# Nanobody substitutions against ribosomal protein uL22

The target was the bacterial large ribosomal subunit protein uL22.

Target sequence: MESTAHLRHLRMSPRKLSLVAALIRGKPVEAALNILKFTPRAAARPVEKLIKSAVANATDLSKGQVDVDTLYVKTISVDQAATQRRFMPRAMGRATPIQKKSAHVHVVLAEAKK

Starting nanobody, numbered sequentially along the chain: QVQLVETGGGLVQPGGSLRLSCTASGFTIREYWMNWVRQAPGKGLEWLSLIMPFFDAGSYADSVKGRFTISRDNAKNTLYLQMNSLQPDDTAVYFCARESNSFDNFYDDDFDHWGQGTQVTVSS

Folding the sequences together gives this model.
Amino acid sequence: MESTAHLRHLRMSPRKLSLVAALIRGKPVEAALNILKFTPRAAARPVEKLIKSAVANATDLSKGQVDVDTLYVKTISVDQAATQRRFMPRAMGRATPIQKKSAHVHVVLAEAKK
Amino acid sequence: QVQLVETGGGLVQPGGSLRLSCTASGFTIREYWMNWVRQAPGKGLEWLSLIMPFFDAGSYADSVKGRFTISRDNAKNTLYLQMNSLQPDDTAVYFCARESNSFDNFYDDDFDHWGQGTQVTVSS
């Protein structure tokens, strides 16, 4: 059985979130949540909520029969969403474009084989 | 005072290697998203790489992926860029740059501090 959860329009860098996603990809849910405890809170908190949402969805789909200890992060992907572009005023003769990107994060939890 | 000083640039032949150093003072380098950017003659700034606070995980622009490696020595408060397989179009002034917020900054924000840069010239 597989469960999913989604974050949409998270106002964070896809480049930085992809590093966090890589840390937890393929990990059992409990290990993933432990890794997130040592990750910067701004990214850790929404990703932790995302994983917990997927665990709750797995529990609902299985009518409470799923063993949460067997769930692992099968897939986690970070896609670029809307981009807000803004130019910083030139200082010291340089042009520094500011791009405030957003991300969509998808997670799939699955049961590990017995 | 926050200060960044880049060193290690120079003249190198195509295919060669250089390691750039960026010594930081006035802040703890491991607590910030640190970046390398470059500016080729007559061009705008090009983002190259960043390193995650507290972790050794780094991200790279496609133009340098597999050739460049970002790293950090926390004891020396120094950021590095190892550059391999250099080509003439890698010729630029290279800057290390600190993002404006520490630790919890997961935005692609402006840089609030960078150094004067170090020149890398790749020419036969």

None of these binders was made or assayed; all structures and binding effects were predicted.

Trial 1. All told, the W33R/F55Y variant was predicted to bind more weakly than the starting design, the initial reference. Binder W33 in CDR1 had rested against target K16 and L19, and F55 in CDR2 against target F38 and T39. The variant could not be placed reliably. Arginine near a lysine may have been repulsive, but its effect was not separated from that of the tyrosine.

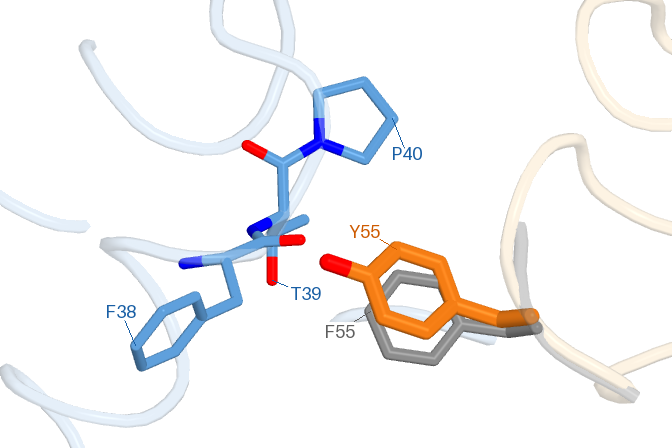
F55Y overlaid on the reference pose, with the old side chain gray, the new one orange, and target F38, T39 and P40 blue. In every panel, a dashed line is a polar contact in that particular model; only those that persist from model to model count as bonds in the text.

Trial 2. A57V/S59V was a predicted gain for binding and became the reference. Both CDR2 positions kept their contact with target L19, while V57 also reached target L23 and V59 target R15. The pose shifted, and binder L45 met target P89. The branched, nonpolar valines probably covered this helix better, though neither could be credited alone.

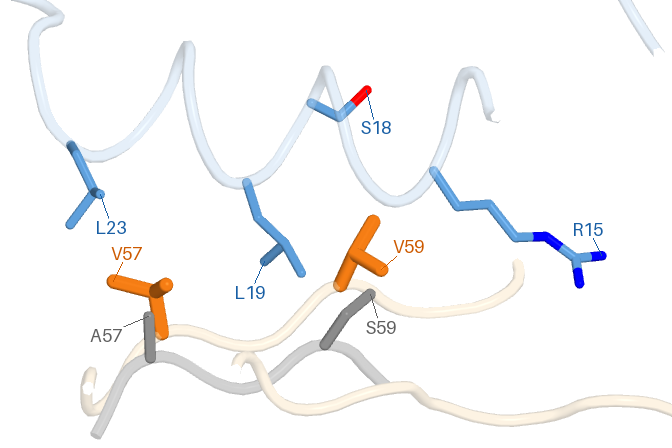
A57V and S59V beside target R15, S18, L19 and L23.

Trial 3. For the binder carrying F55W/Y107W, the modelled association was disfavored relative to the reference. Binder residue 55, now against target L23, added target I35 and T39. In CDR3, residue 107 traded target M12 for K100, keeping target R11 and a backbone hydrogen bond to K16. Binder L50 moved from target L19 to K16, and binder F106 from target V20 to A42. The larger rings may have disturbed neighboring hydrophobic packing.

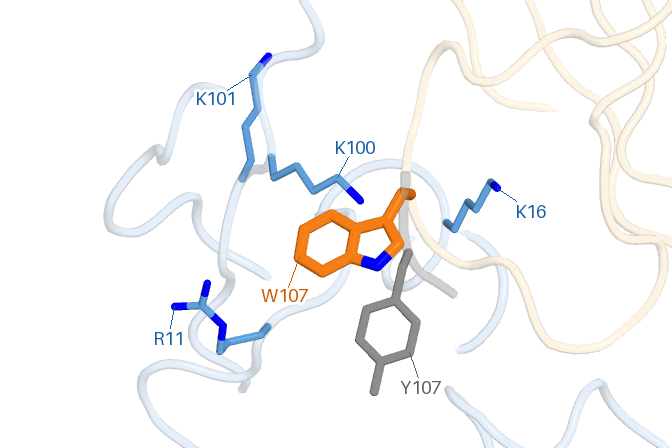
Y107W near target R11, K16, K100 and K101, with the earlier binder overlaid on the new pose.

Trial 4. Overall, the W33S/D109S variant was predicted to bind far more weakly. Serine removed the ring that had covered target K16 and L19, whereas binder D109 had only grazed target I98. No dependable pose emerged. The missing ring seemed the likelier cause, although losing a negative charge near this basic target could also have mattered.

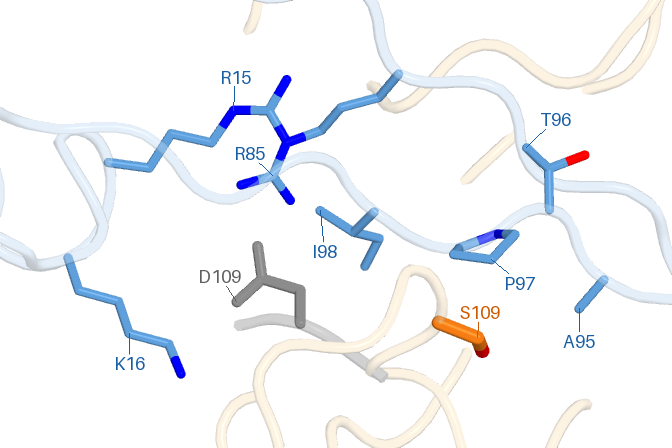
D109S overlaid on the reference pose, with target residues including R15, K16, R85 and I98.

Trial 5. W33E/F103L was a large computed loss for binding. It replaced two aromatic binder residues, W33 against target K16 and L19 and F103 against target P40, and left the binding geometry uncertain. Glutamate could in principle pair with lysine, but any such attraction apparently failed to make up for the lost rings.

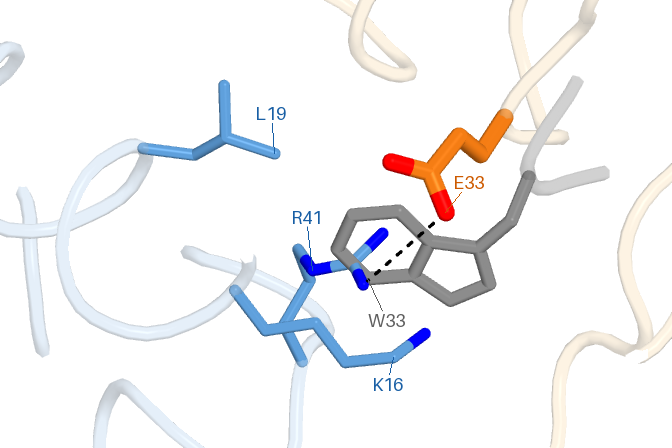
W33E with target K16, L19 and R41.

Trial 6. With N101G/F111P, predicted association was favored over the reference, and both CDR3 substitutions were carried forward. Binder residue 101 had no consistent target partner before or after. Proline gave up the contact of F111 with target F87, and binder L45 left target P89. The contacts did not explain the gain; glycine and proline may have changed the loop's preferred shape.

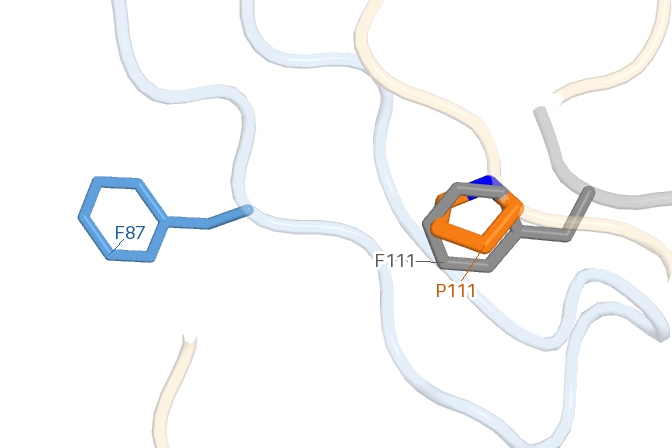
F111P beside target F87.

Trial 7. All told, the F103I/Y107N variant was expected to bind much more weakly. Binder I103 still touched target P40. Residue 107 lost its packing against target M12, and its backbone instead hydrogen-bonded to target K16. That bond seemingly did not compensate for the aromatic surface removed at one or both positions.

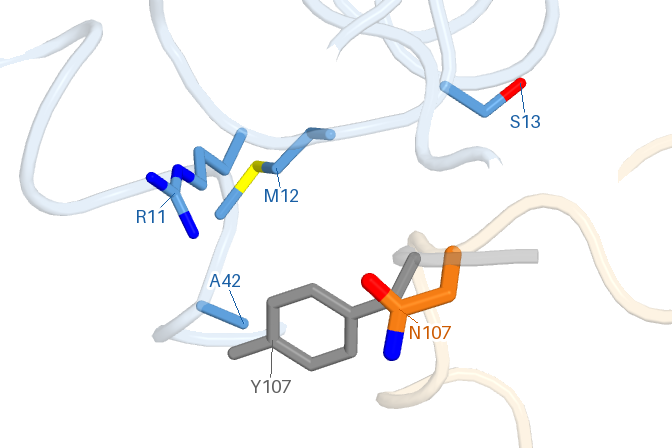
Y107N with target R11, M12, S13 and A42.

Trial 8. F55M was a large predicted loss for binding. In the reference, binder F55 lay against target L23 and T39, whereas methionine reached only L23. This single substitution suggested that hydrophobicity alone was insufficient, and that a rigid ring better spanned the gap between the target helix and the nearby loop.

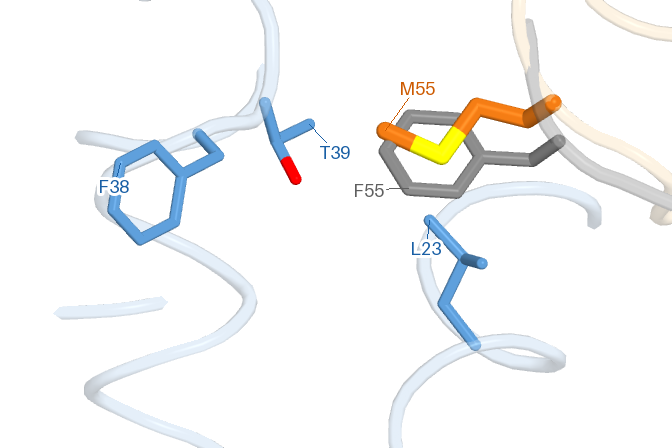
F55M with target L23, F38 and T39.

Trial 9. For the binder carrying W33D/F103Y, computed association was strongly disfavored. The contacts of W33 with target K16 and L19, and of F103 with target P40, could not be followed because the variant had no trustworthy placement. A short, charged aspartate was probably a poor neighbor for leucine, while the effect of the added tyrosine hydroxyl remained unresolved.

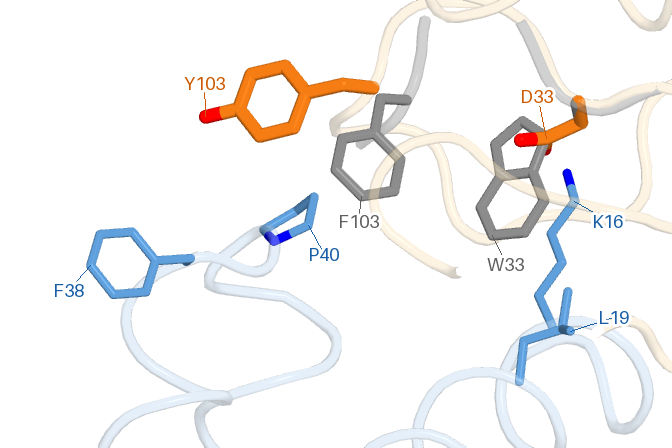
W33D and F103Y overlaid on the reference pose, with target K16, L19, F38 and P40.

Trial 10. On balance, the I51V/F103L variant was predicted to bind far more weakly. Binder residue 51 lost a marginal contact with target L19, and L103 stayed on target P40. The pose moved, bringing binder L50 against target K16 and binder D109 into a salt bridge with target R15. These additions did not account for the loss. Proline often stacks well on an aromatic face, which leucine could not offer, but F103L was not tried alone.

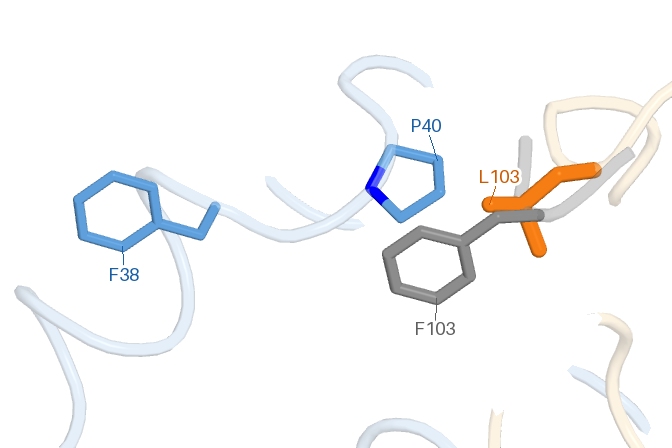
F103L beside target F38 and P40.

Trial 11. Y107W on its own was a modelled loss for binding. Tyrosine had packed against target M12; tryptophan lay against target R11 and made a backbone hydrogen bond to target K16. Binder V59 also picked up target R15. As in trial 3, leaving M12 may have cost more than the new contacts returned.

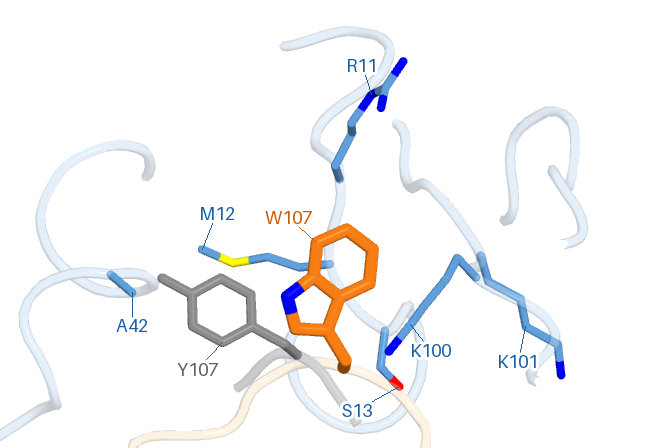
Y107W among target R11, M12, S13, A42, K100 and K101.

Trial 12. With V57F/Y107M, predicted association fell far below that of the reference. Binder V57 had fitted against target L19 and L23, yet the larger phenylalanine only brushed them, suggesting a shape mismatch. M107 exchanged target M12 for R11 and gained the backbone bond to target K16, as tryptophan had. Either substitution could have contributed.

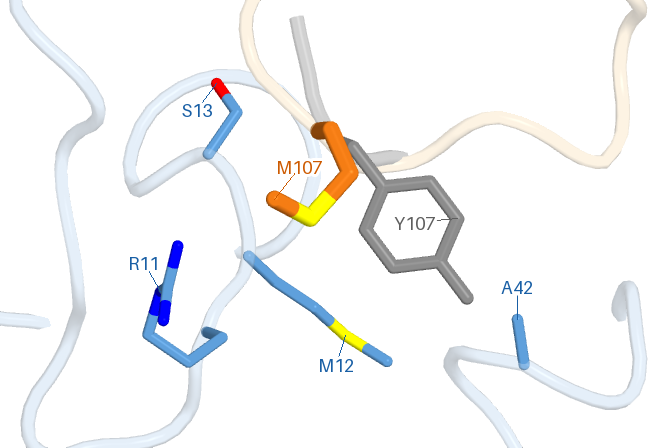
Y107M with target R11, M12, S13 and A42.

Trial 13. All told, the W33Q/L50D variant was computed to bind much more weakly. Binder W33 had covered target K16 and L19, and binder L50 target R15 and L19. The variant settled into no credible pose. Two polar replacements probably deprived L19 of its nonpolar surroundings, despite the positive charges available nearby for aspartate.

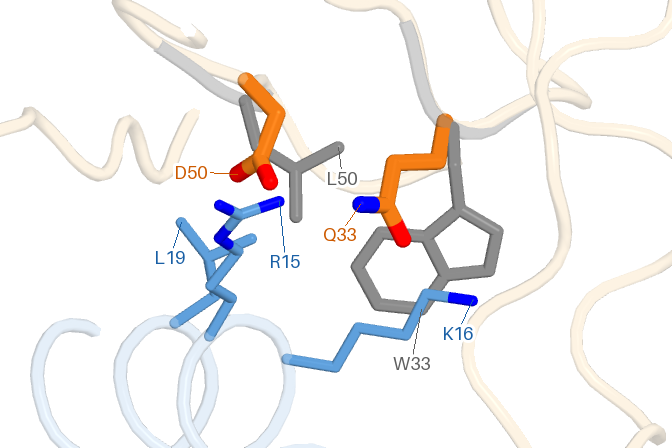
W33Q and L50D overlaid on the reference pose, with target R15, K16 and L19.

Trial 14. F55T/N105P was a large loss for predicted binding. Threonine removed the ring against target L23 and T39, while proline replaced a CDR3 residue whose backbone had hydrogen-bonded to target K16. Proline's restricted geometry may have distorted that stretch, but the modelled complex was too uncertain to show it.

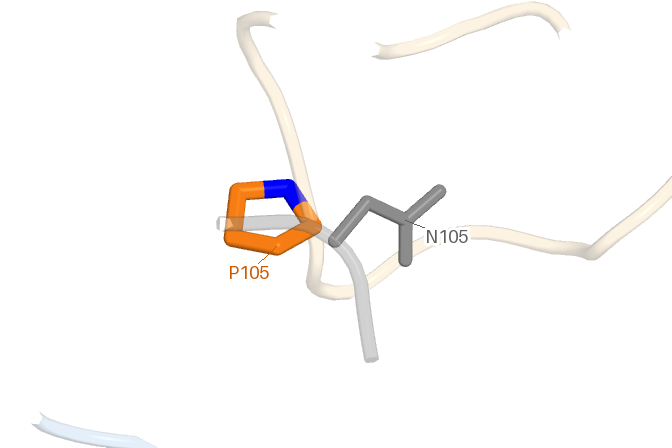
N105P overlaid on the reference pose, with no target residue close enough to draw.

Trial 15. For the binder carrying W33N/N105R, modelled association was heavily disfavored. Both original residues had engaged target K16, W33 through packing that extended to target L19, and N105 through its backbone. No reliable arrangement was found. Losing the ring and adding positive charge near the lysine were both plausible causes.

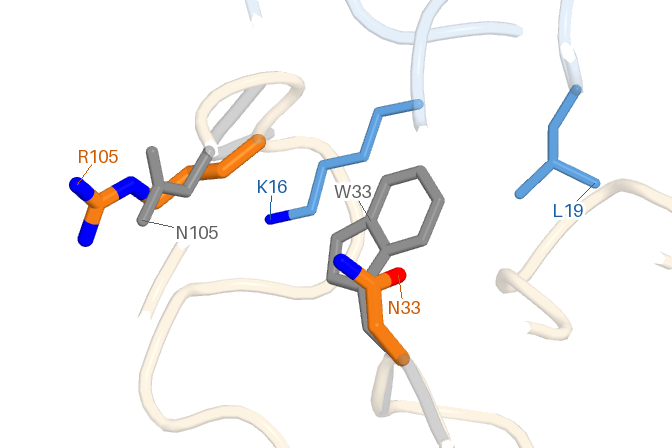
W33N and N105R overlaid on the reference pose, with target K16 and L19.

Trial 16. Overall, the W33Y variant was predicted to bind more strongly, and it became the reference. Tyrosine kept the packing against target K16 and L19, although binder V57 lost touch with L19. Unlike the earlier replacements at position 33, it preserved an aromatic face, which probably suited the leucine and the lysine's hydrocarbon stem. The contacts did not reveal why it surpassed tryptophan.

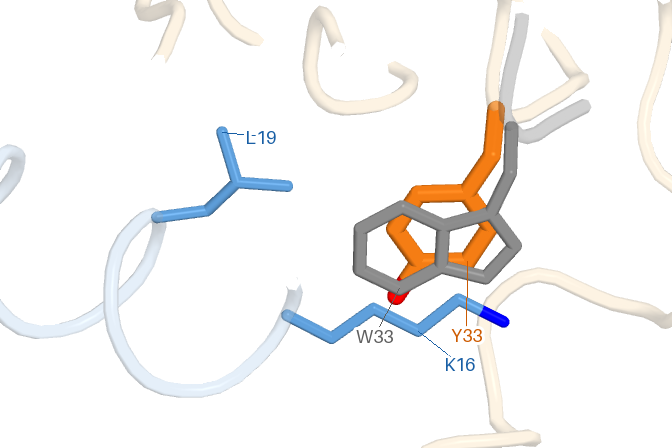
W33Y beside target K16 and L19.

Trial 17. V57I/F106P was a predicted loss for binding. Binder F106 had nestled among target M12, K16, V20, P40 and A43. Proline kept M12, A43 and the backbone bond with target S13 and added A42, but lost K16, V20 and P40. Binder I57 exchanged target A22 for L19 while retaining L23. In the shifted pose, binder P53 and F103 engaged target R41, and binder F55 left target F38. Vacating the F106 pocket was a likely cause, though it was not isolated.

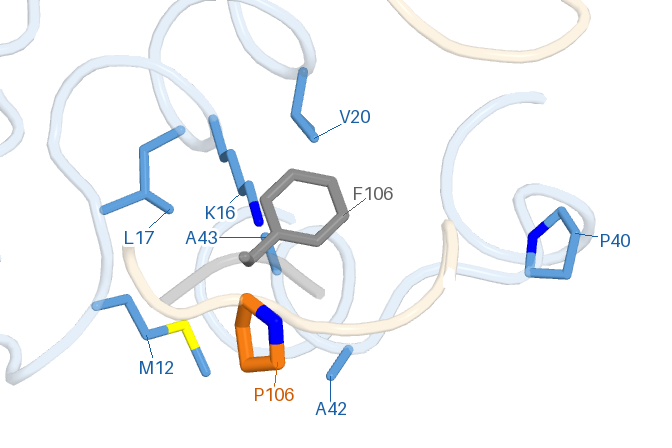
F106P among target M12, K16, L17, V20, P40, A42 and A43.

Trial 18. With F55S, computed association was disfavored relative to the reference. Binder F55 had bridged target L23 and F38, whereas serine scarcely reached L23. Binder V57 regained target L19, and binder D109 formed a salt bridge with target K101, but these apparently did not replace the ring's packing.

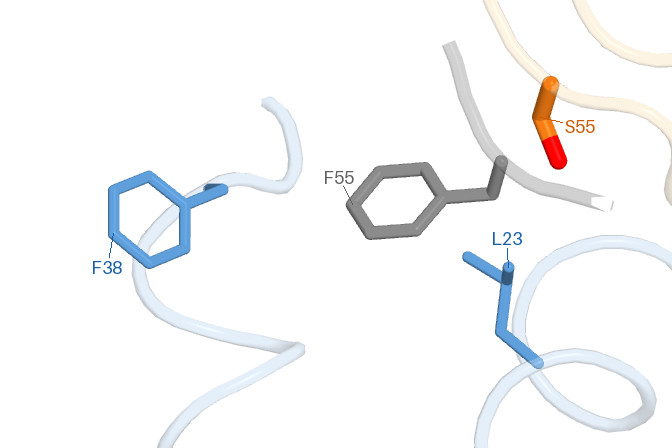
F55S with target L23 and F38.

The best design was that of trial 16, which carried W33Y/A57V/S59V/N101G/F111P. It was predicted to bind far better than the starting nanobody, and its interface was modelled with moderate confidence.

Final sequence: QVQLVETGGGLVQPGGSLRLSCTASGFTIREYYMNWVRQAPGKGLEWLSLIMPFFDVGVYADSVKGRFTISRDNAKNTLYLQMNSLQPDDTAVYFCARESGSFDNFYDDDPDHWGQGTQVTVSS

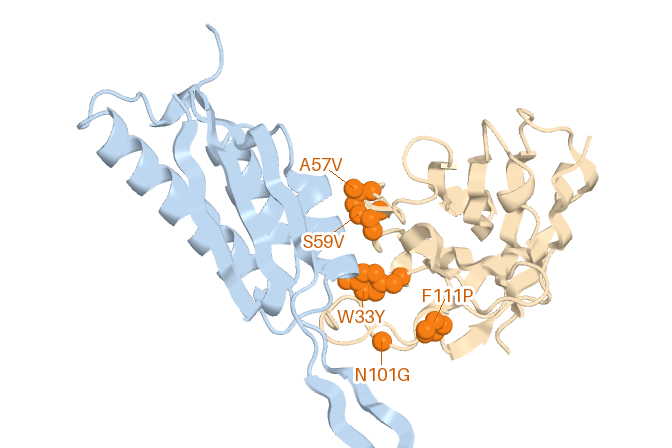
The final complex, with the target pale blue, the binder pale orange and the side chains that differ from the start as orange spheres.

The predictions favored nonpolar coverage of the target helix from R15 to L23. Binder position 33 did best with an aromatic ring against target K16 and L19, tyrosine ahead of tryptophan. Binder L50, M52 and the jointly introduced V57 and V59 extended that surface. Phenylalanine at binder position 55, linking target L23 to F38 or T39, was preferred to both methionine and serine.

In CDR3, the favored design kept F103 on target P40, F106 in the pocket around target M12, V20 and A43, and Y107 on target M12; of these, only position 107 was varied alone. Target K16 was held by a salt bridge from binder E99 and by backbone hydrogen bonds from binder N105 and D108. Binder G101 and P111 helped as a pair without steady target contact. The predictions argued against nonaromatic polar or charged residues at position 33, replacing the rings at 55, 103, 106 or 107, and trading hydrophobic packing for extra polar contacts, although much of that evidence came from paired substitutions.